# Reading a nanobody interface on a Myroides DUF3887 protein

The starting design is a 116-residue nanobody that lies across a helix and a strand of its target, a DUF3887 domain-containing protein from Myroides. All structures and effects described here come from computer prediction, and none has been confirmed by experiment.

Target sequence: MRKIFTILLMALAFVACKDTKQSKSLGDQRAGESVIGYYYSFVMSQQFDSIANYVDDDSFTDQQVADLLKVIKERKDSLGTVQSFKMTDWKLTEQNKKEKTKDFYFDYEVTYANKTTKERVFLERDGKELKISKIEFDVQ

Starting nanobody: EVKLVESGGGLVQPGGSLRLSCAASGSISYIVFVGWYRQTPGKQRDLVADIYEDGMIIYGDSVKGRFTISRDNTKNTVYLQMNSLKPEDTAVYYCYGWFLGANNYWGQGTQVTVSS

Here is the predicted structure of the unmutated complex.
């Protein structure tokens, strides 16, 4: 996991351009997709307690985690199990180089047994750790 | 694209064993997780076992201690060793994989029937 970021950072050092497209690195995309892949795998496998390990402690109180898990369980009851999930877009929304933090969102088309819908998963990187900071369901 | 092909299903007596294989072929990218789900008629697919890129393994509660998932990366194959089989294990077993850049793939399923 940590090895992916080291290689990509060295490659970016030689591009002396102020191009906003270069802030969206392949390393960030792969890291985000990996975390969200774990998240959706736990939803699919109904390992709901495991989801708590992937959410950001600063973004979620204990009650907010419980509320999120309740929503996920209610969605399983009404829409069926998640059958597949596919990333359709992602964006770096904020970067603080002094604090070494980045914020992202990733858009997923999620196919439940009886509905396909868009979900937006927000991630926050704090140094080495990349965690879920928010999830929006049924996004337009 | 990736194709997942299951094999090793069949009819077995209670208490018996089977080994399922899931061979992956095609443009295989980085695997985040791969595993097995099973389905009986009229029910949704249930987790049997997942194995993750970091080696973490999760089993469904009803199969813990009886089933073992393993992976052979040199053959791009995931195995499910099923021991102490019960009639309740009768189902279609699906291989499922999630791959970076290639997204989600389901196999066609293989039938396992546990009956005397």
């Amino acid at each position: 996991m940590r090895k992916i970021f080291t290689i990509l950072l060295m490659a970016l050092a030689f591009v002396a351009c102020k191009d906003t497209k270069q802030s969206k690195s392949l390393g960030d995309q792969r890291a985000g997709e990996s975390v969200i892949g774990y998240y959706y795998s736990f939803v699919m496998s109904q390992q709901f307690d495991s989801i708590a390990n992937y959410v950001d402690d600063d973004s979620f109180t204990d009650q907010q985690v419980a509320d999120l898990l309740k929503v996920i369980k209610e969605r399983k009851d009404s829409l069926g199990t998640v059958q597949s999930f596919k990333m359709t877009d992602w964006k770096l929304t904020e970067q603080n180089k002094k604090e070494k933090t980045k914020d992202f969102y990733f858009d997923y088309e999620v196919t439940y047994a009886n509905k396909t819908t868009k979900e937006r998963v927000f991630l926050e990187r704090d140094g080495k750790e990349l965690k879920i900071s928010k999830i929006e369901f049924d996004v337009q | 694209e990736v194709k997942l092909v299951e094999s090793g299903g069949g009819l077995v007596q209670p208490g018996g064993s089977l080994r399922l294989s899931c061979a992956a072929s095609g443009s295989i990218s980085y695997i985040v997780f791969v595993g097995w789900y099973r389905q009986t008629p009229g029910k949704q697919r249930d987790l049997v076992a997942d194995i993750y890129e970091d080696g973490m393994i999760i089993y469904g509660d009803s199969v813990k201690g009886r089933f073992t998932i393993s992976r052979d990366n040199t053959k791009n194959t995931v195995y499910l060793q099923m021991n102490s089989l019960k009639p309740e294990d009768t189902a279609v077993y699906y291989c499922y994989g999630w791959f970076l850049g290639a997204n989600n793939y389901w196999g066609q399923g293989t039938q396992v029937t546990v009956s005397s």

Numbering is sequential along each chain and follows no antibody scheme. The binder's CDR2 covers a helical patch formed by target Tyr38, Ser41 and Phe42. CDR3 reaches from the target's Arg30 and Glu33 to its strand around Phe85, which CDR1 also touches. The framework rests against target Met44, Ser45 and the loop at Thr81. Each mutant is compared with the parent, meaning the best design up to that point.

## 1. L100R/N103V

What does L100R/N103V do in CDR3?

Prediction: Binding is reduced, and the parent stays. Binder Leu100 packs against target Arg30 and Glu33, whereas arginine contacts only Arg30, hydrogen bonding to its backbone. Binder Asn103 grazes target Lys86, while valine finds no lasting partner. Placing two positive charges together may be costly, but the replacements are not tested separately.

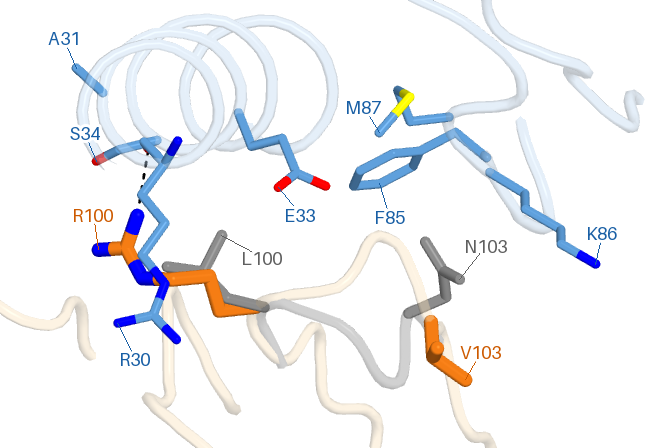
L100R/N103V near target Arg30, Glu33 and Lys86, with old side chains in gray, new ones in orange and target residues in blue. In every panel, a dashed line is a polar contact in that particular model; the text follows the consensus of the predictions, so the two can differ.

## 2. M56G

How does CDR2 respond to M56G?

Prediction: The replacement is deleterious and is dropped. Binder Met56 lies against target Tyr38 and Phe42, and glycine has no side chain to cover these rings. Hydrogen bonds from binder Glu53 to target Ser34 and binder Asp54 to target Tyr38 also disappear, suggesting that methionine helps steady the loop.

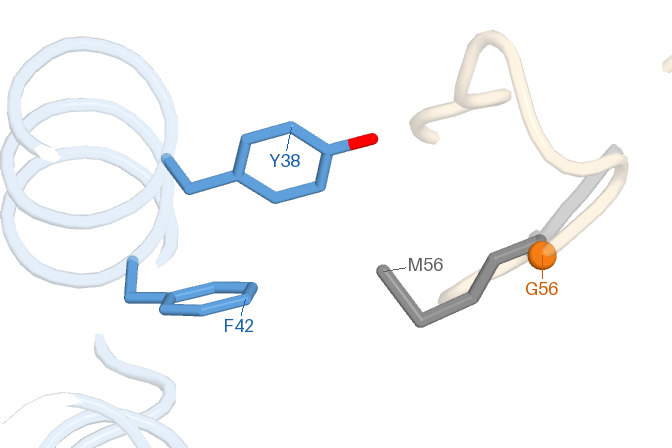
M56G beside target Tyr38 and Phe42.

## 3. Y52A/N104S

What follows from Y52A/N104S, in CDR2 and CDR3?

Prediction: Binding is sharply reduced, so the parent is retained. Binder Tyr52 packs on target Tyr38, Ser41 and Phe42 and hydrogen bonds to Ser41, while binder Asn104 bonds to the backbone of target Phe85. The mutant cannot be placed reliably on the target. Shrinking both side chains may loosen the hold on helix and strand at once.

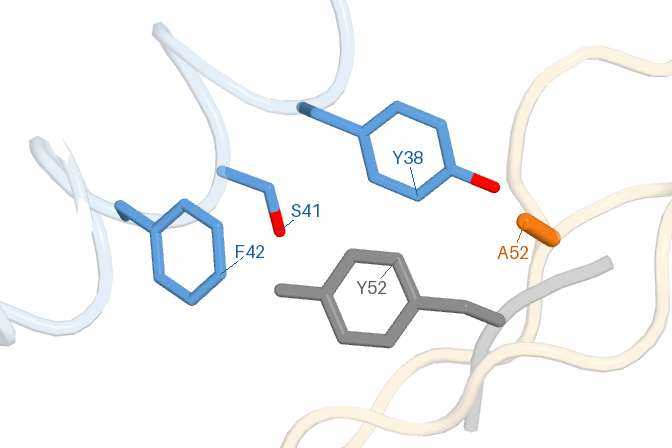
Y52A with target Tyr38, Ser41 and Phe42.

## 4. Y52F/W98V

How does Y52F/W98V compare, again changing CDR2 and CDR3?

Prediction: Binding is improved, and this mutant becomes the parent. Without the hydroxyl, binder Phe52 packs on target Gly37, Tyr38 and Ser41, and binder Asp50 takes over hydrogen bonding to Ser41. Binder Val98 keeps tryptophan's contact with target Phe85 but leaves Glu33, which binder Val32 now meets. The ring may sit more snugly beside the target's glycine, though either replacement could contribute.

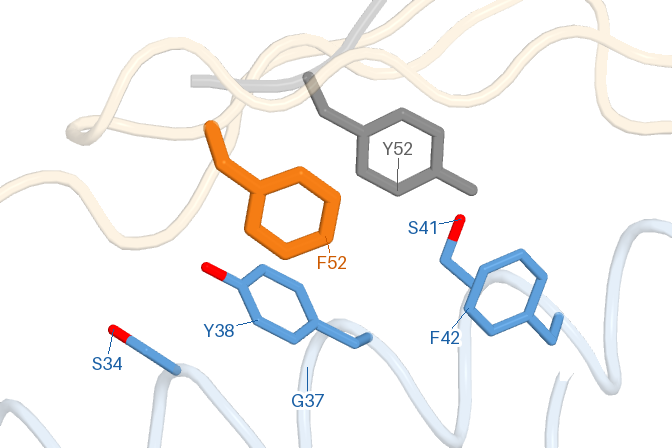
Y52F with target Gly37, Tyr38, Ser41 and Phe42.

## 5. F52I

What happens when F52I puts a branched side chain in CDR2?

Prediction: The change is strongly deleterious and is discarded. The parent's ring covers target Gly37, Tyr38 and Ser41, but isoleucine yields no dependable model of the complex. Both side chains are nonpolar, so the site appears to need a flat aromatic shape as well.

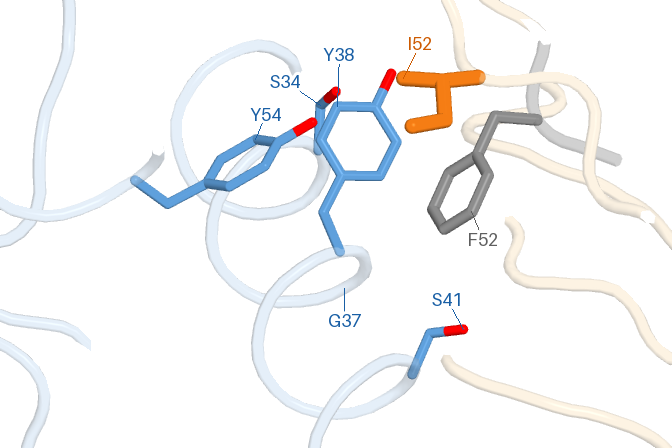
F52I near target Gly37, Tyr38 and Ser41.

## 6. Y30D/L100F

What is the effect of Y30D/L100F, in CDR1 and CDR3?

Prediction: The pair is beneficial and is carried forward. Binder Tyr30 simply packs on target Arg30, whereas aspartate forms a salt bridge with it. Binder Phe100 retains leucine's packing on target Arg30 and Glu33, though not Gln29, and the backbone of binder Ala102 gains a hydrogen bond to Glu33. An opposite charge and a broad ring both plausibly suit the arginine, and their shares are unresolved.

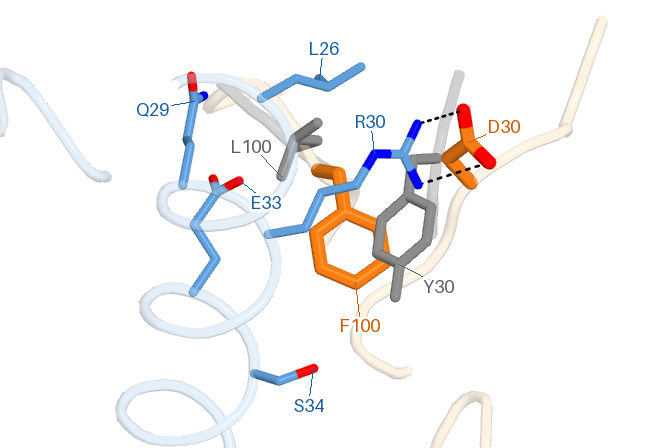
Y30D/L100F around target Gln29, Arg30 and Glu33.

## 7. V32K/F99E

How does the design take the two charges of V32K/F99E?

Prediction: Binding is greatly reduced, leaving the parent in place. In CDR1, Val32 packs on target Glu33, while lysine reaches target Ser34 and Tyr38. In CDR3, Phe99 brushes target Glu33, and glutamate makes no stable contact, perhaps through repulsion. The nanobody shifts, losing its salt bridge to target Arg30 and the packing of its Phe33 on target Phe85.

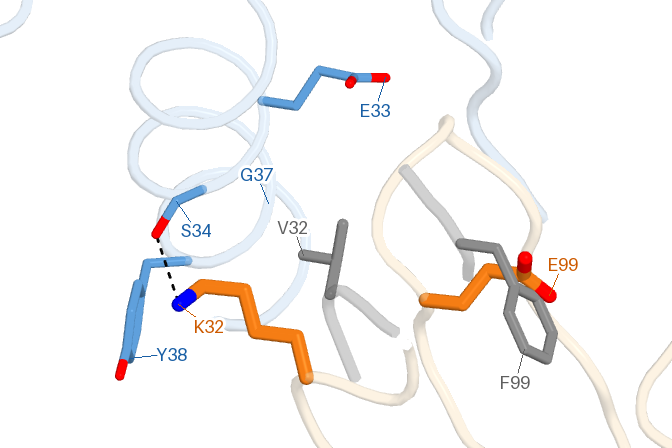
V32K/F99E near target Glu33, Ser34 and Tyr38.

## 8. D50W/Y96H

What comes of D50W/Y96H, in CDR2 and CDR3?

Prediction: This combination is highly deleterious and is set aside. Binder Trp50 packs on target Ser41 and Met44 but lacks aspartate's hydrogen bond to Ser41. Binder Tyr96 contacts target Ser84 and bonds to the Phe85 backbone, whereas histidine only skims Met44. Binder Phe52 also leaves target Gly37, possibly crowded by the tryptophan.

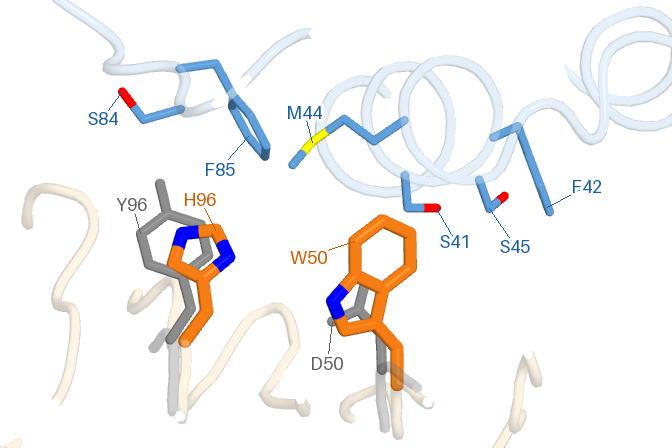
D50W/Y96H with target Ser41, Met44, Ser84 and Phe85.

## 9. D30W/I58V

Where does D30W/I58V, in CDR1 and CDR2, leave the design?

Prediction: Binding is reduced, and neither replacement is kept. Binder Trp30 packs on target Arg30 but cannot pair with its charge, although binder Glu53 forms a substitute salt bridge. Binder Val58 touches target Phe42 just as isoleucine does, making the loss of aspartate the likelier cause.

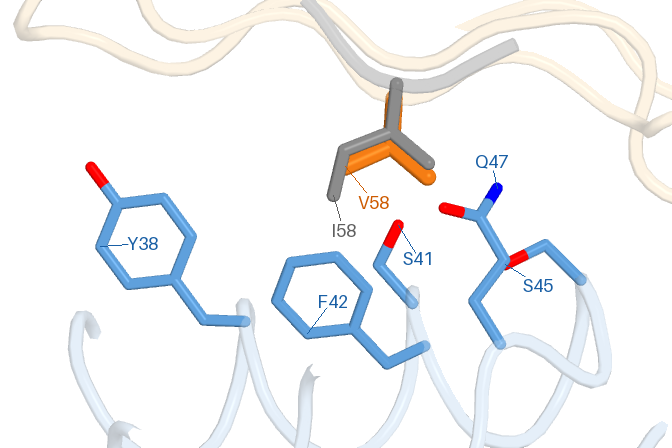
I58V near target Tyr38, Phe42 and Gln47.

## 10. I58A

What does I58A do on its own in CDR2?

Prediction: The effect is essentially neutral, and the parent remains. Alanine gives up isoleucine's packing on target Phe42 and only grazes target Gln47. Binder Met56 now meets Phe42, which may compensate.

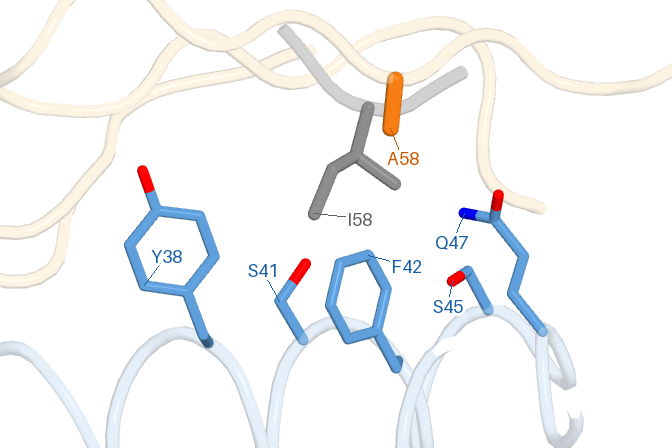
I58A near target Tyr38, Phe42 and Gln47.

## 11. D50S/F52Q

How does CDR2 fare with D50S/F52Q?

Prediction: Binding is heavily reduced, so the mutant is abandoned. Binder Ser50 hydrogen bonds to target Tyr38, where aspartate bonds to Ser41. Binder Gln52 makes only glancing contact with target Ser34 and Tyr38, in place of the ring's packing across Gly37, Tyr38 and Ser41. This fits a need for an aromatic at position 52, though both replacements may matter.

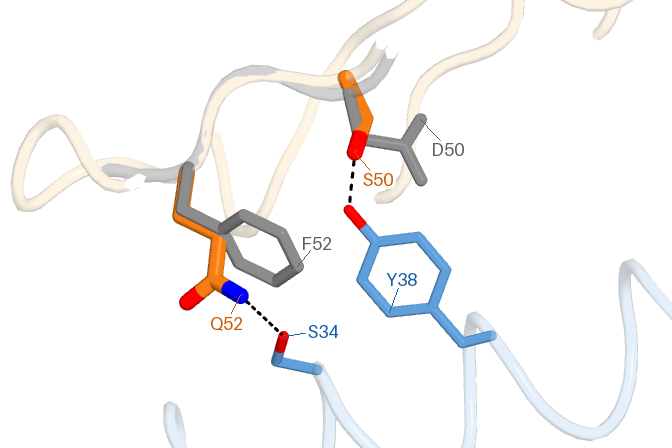
D50S/F52Q near target Ser34 and Tyr38, with the old binder superimposed on the new pose.

## 12. D50A/Y59F

What results from D50A/Y59F in CDR2?

Prediction: The pair is deleterious, and the parent stands. Alanine at binder position 50 loses the hydrogen bond to target Ser41, and binder Phe52 slips off target Gly37. Binder position 59 bonds to target Gln47 through its backbone with either ring, so the missing aspartate is the more probable explanation.

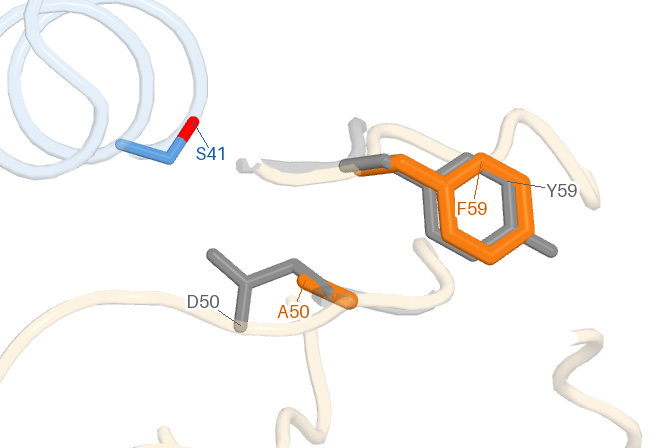
D50A/Y59F with target Ser41.

## 13. Y59I/Y96V

And Y59I/Y96V, which exchanges tyrosines in CDR2 and CDR3?

Prediction: Binding is about unchanged, and the parent is kept. Binder Ile59 preserves the backbone bond to target Gln47. Binder Val96 loses tyrosine's contacts with target Ser84 and Phe85, while new packing elsewhere, including binder Leu47 on target Met44, may offset this. Neither tyrosine appears essential.

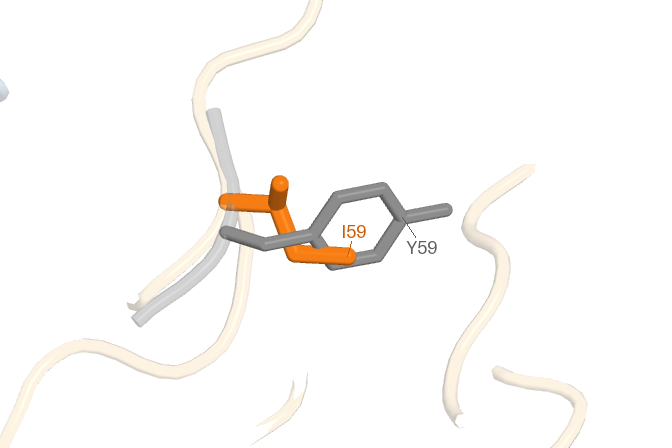
Y59I, with no target residue near enough to be drawn.

## 14. A102G

What does A102G do to CDR3?

Prediction: Binding is improved, making this mutant the parent. Binder Ala102 packs on target Met87 and bonds through its backbone to Glu33. Glycine's backbone bonds to target Lys86 instead, and binder Asn103 gains a hydrogen bond to the same lysine. Greater flexibility probably lets the loop settle against the strand.

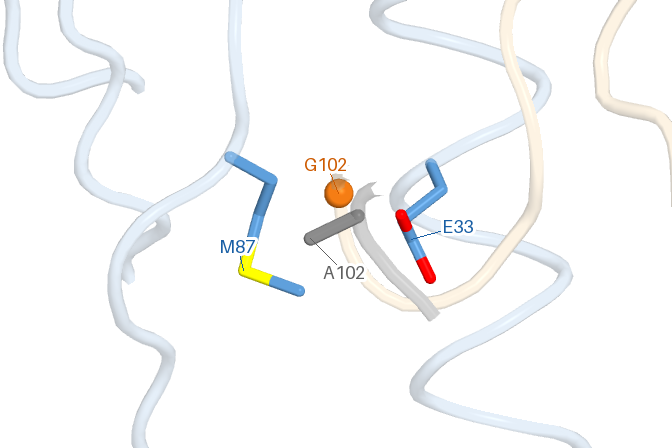
A102G near target Glu33 and Met87.

## 15. F52Y

What happens when F52Y returns the hydroxyl to CDR2?

Prediction: The replacement is deleterious, so phenylalanine stays. Tyrosine hydrogen bonds to target Ser41 and still packs on Tyr38, but leaves Gly37. The binder also loses its bonds to target Gln47 and Lys86. This single change isolates the hydroxyl, which seems to seat the nanobody less favorably despite its own hydrogen bond.

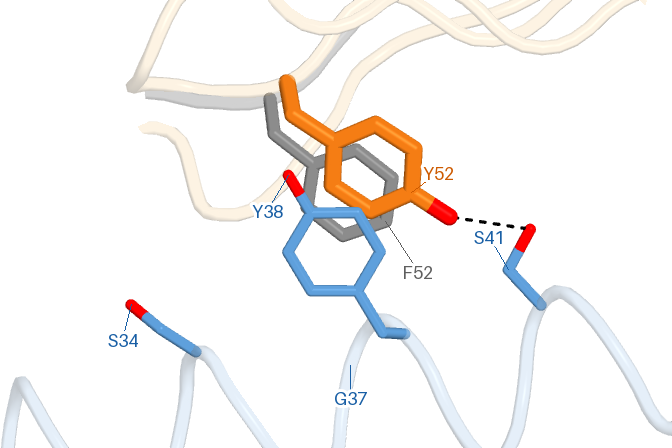
F52Y with target Gly37, Tyr38 and Ser41.

## 16. Y96P/N104Y

How does Y96P/N104Y affect the ends of CDR3?

Prediction: Binding is reduced, and the mutant is not adopted. Binder Pro96 loses tyrosine's contacts with target Ser84 and Phe85. Binder Tyr104 trades asparagine's bond to the Phe85 backbone for packing on target Met44, Ser84 and Phe85, plus bonds from its own backbone. However, binder Tyr37 leaves Met44 and binder Gln44 loses its bonds to target Thr81. Proline may distort the nanobody's strand, or the new ring may displace the framework.

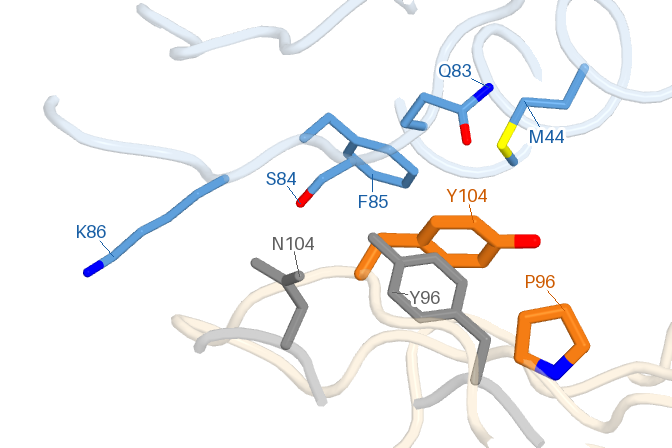
Y96P/N104Y with target Met44, Ser84 and Phe85.

## The resulting design and the target's preferences

The best design is mutant 14, carrying Y30D/Y52F/W98V/L100F/A102G. Its predicted binding is greatly improved over the start, and its interface is modelled with confidence.

Final nanobody: EVKLVESGGGLVQPGGSLRLSCAASGSISDIVFVGWYRQTPGKQRDLVADIFEDGMIIYGDSVKGRFTISRDNTKNTVYLQMNSLKPEDTAVYYCYGVFFGGNNYWGQGTQVTVSS

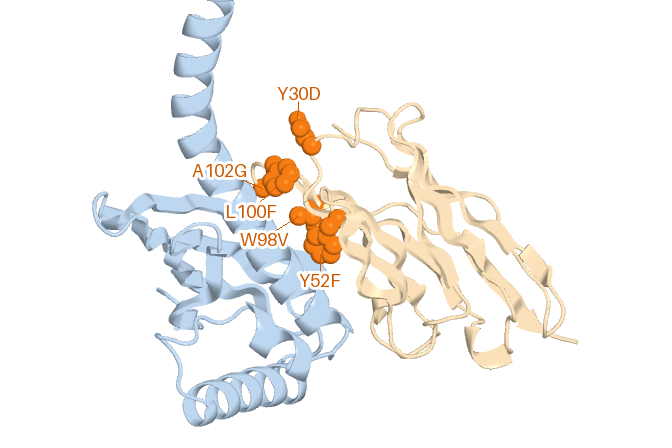
The final complex, with the target in pale blue, the binder in pale orange and side chains that differ from the start as orange spheres.

On the target helix, the predictions favor phenylalanine at binder position 52, lying over Gly37, Tyr38 and Ser41. Beside it they favor binder Asp50 bonding to target Ser41 and binder Met56 covering target Tyr38 and Phe42. Around target Arg30 and Glu33, the preferred combination is an acid at binder position 30 with nonpolar side chains at 32 and 100.

Along the target strand, the favored design packs binder Phe33 and Val98 on Phe85 and bonds binder Asn104 to that residue's backbone. A glycine at binder position 102 lets CDR3 hydrogen bond to target Lys86. Framework contacts with target Met44 and Thr81 complete the interface, while binder positions 58, 59 and 96 tolerate some variation.

The predictions argue against a nonaromatic side chain or an added hydroxyl at binder position 52, and against glycine at 56. Less certainly, because these changes come in pairs, they disfavor removing the aspartates at 30 or 50 and introducing charges at 32, 99 or 100.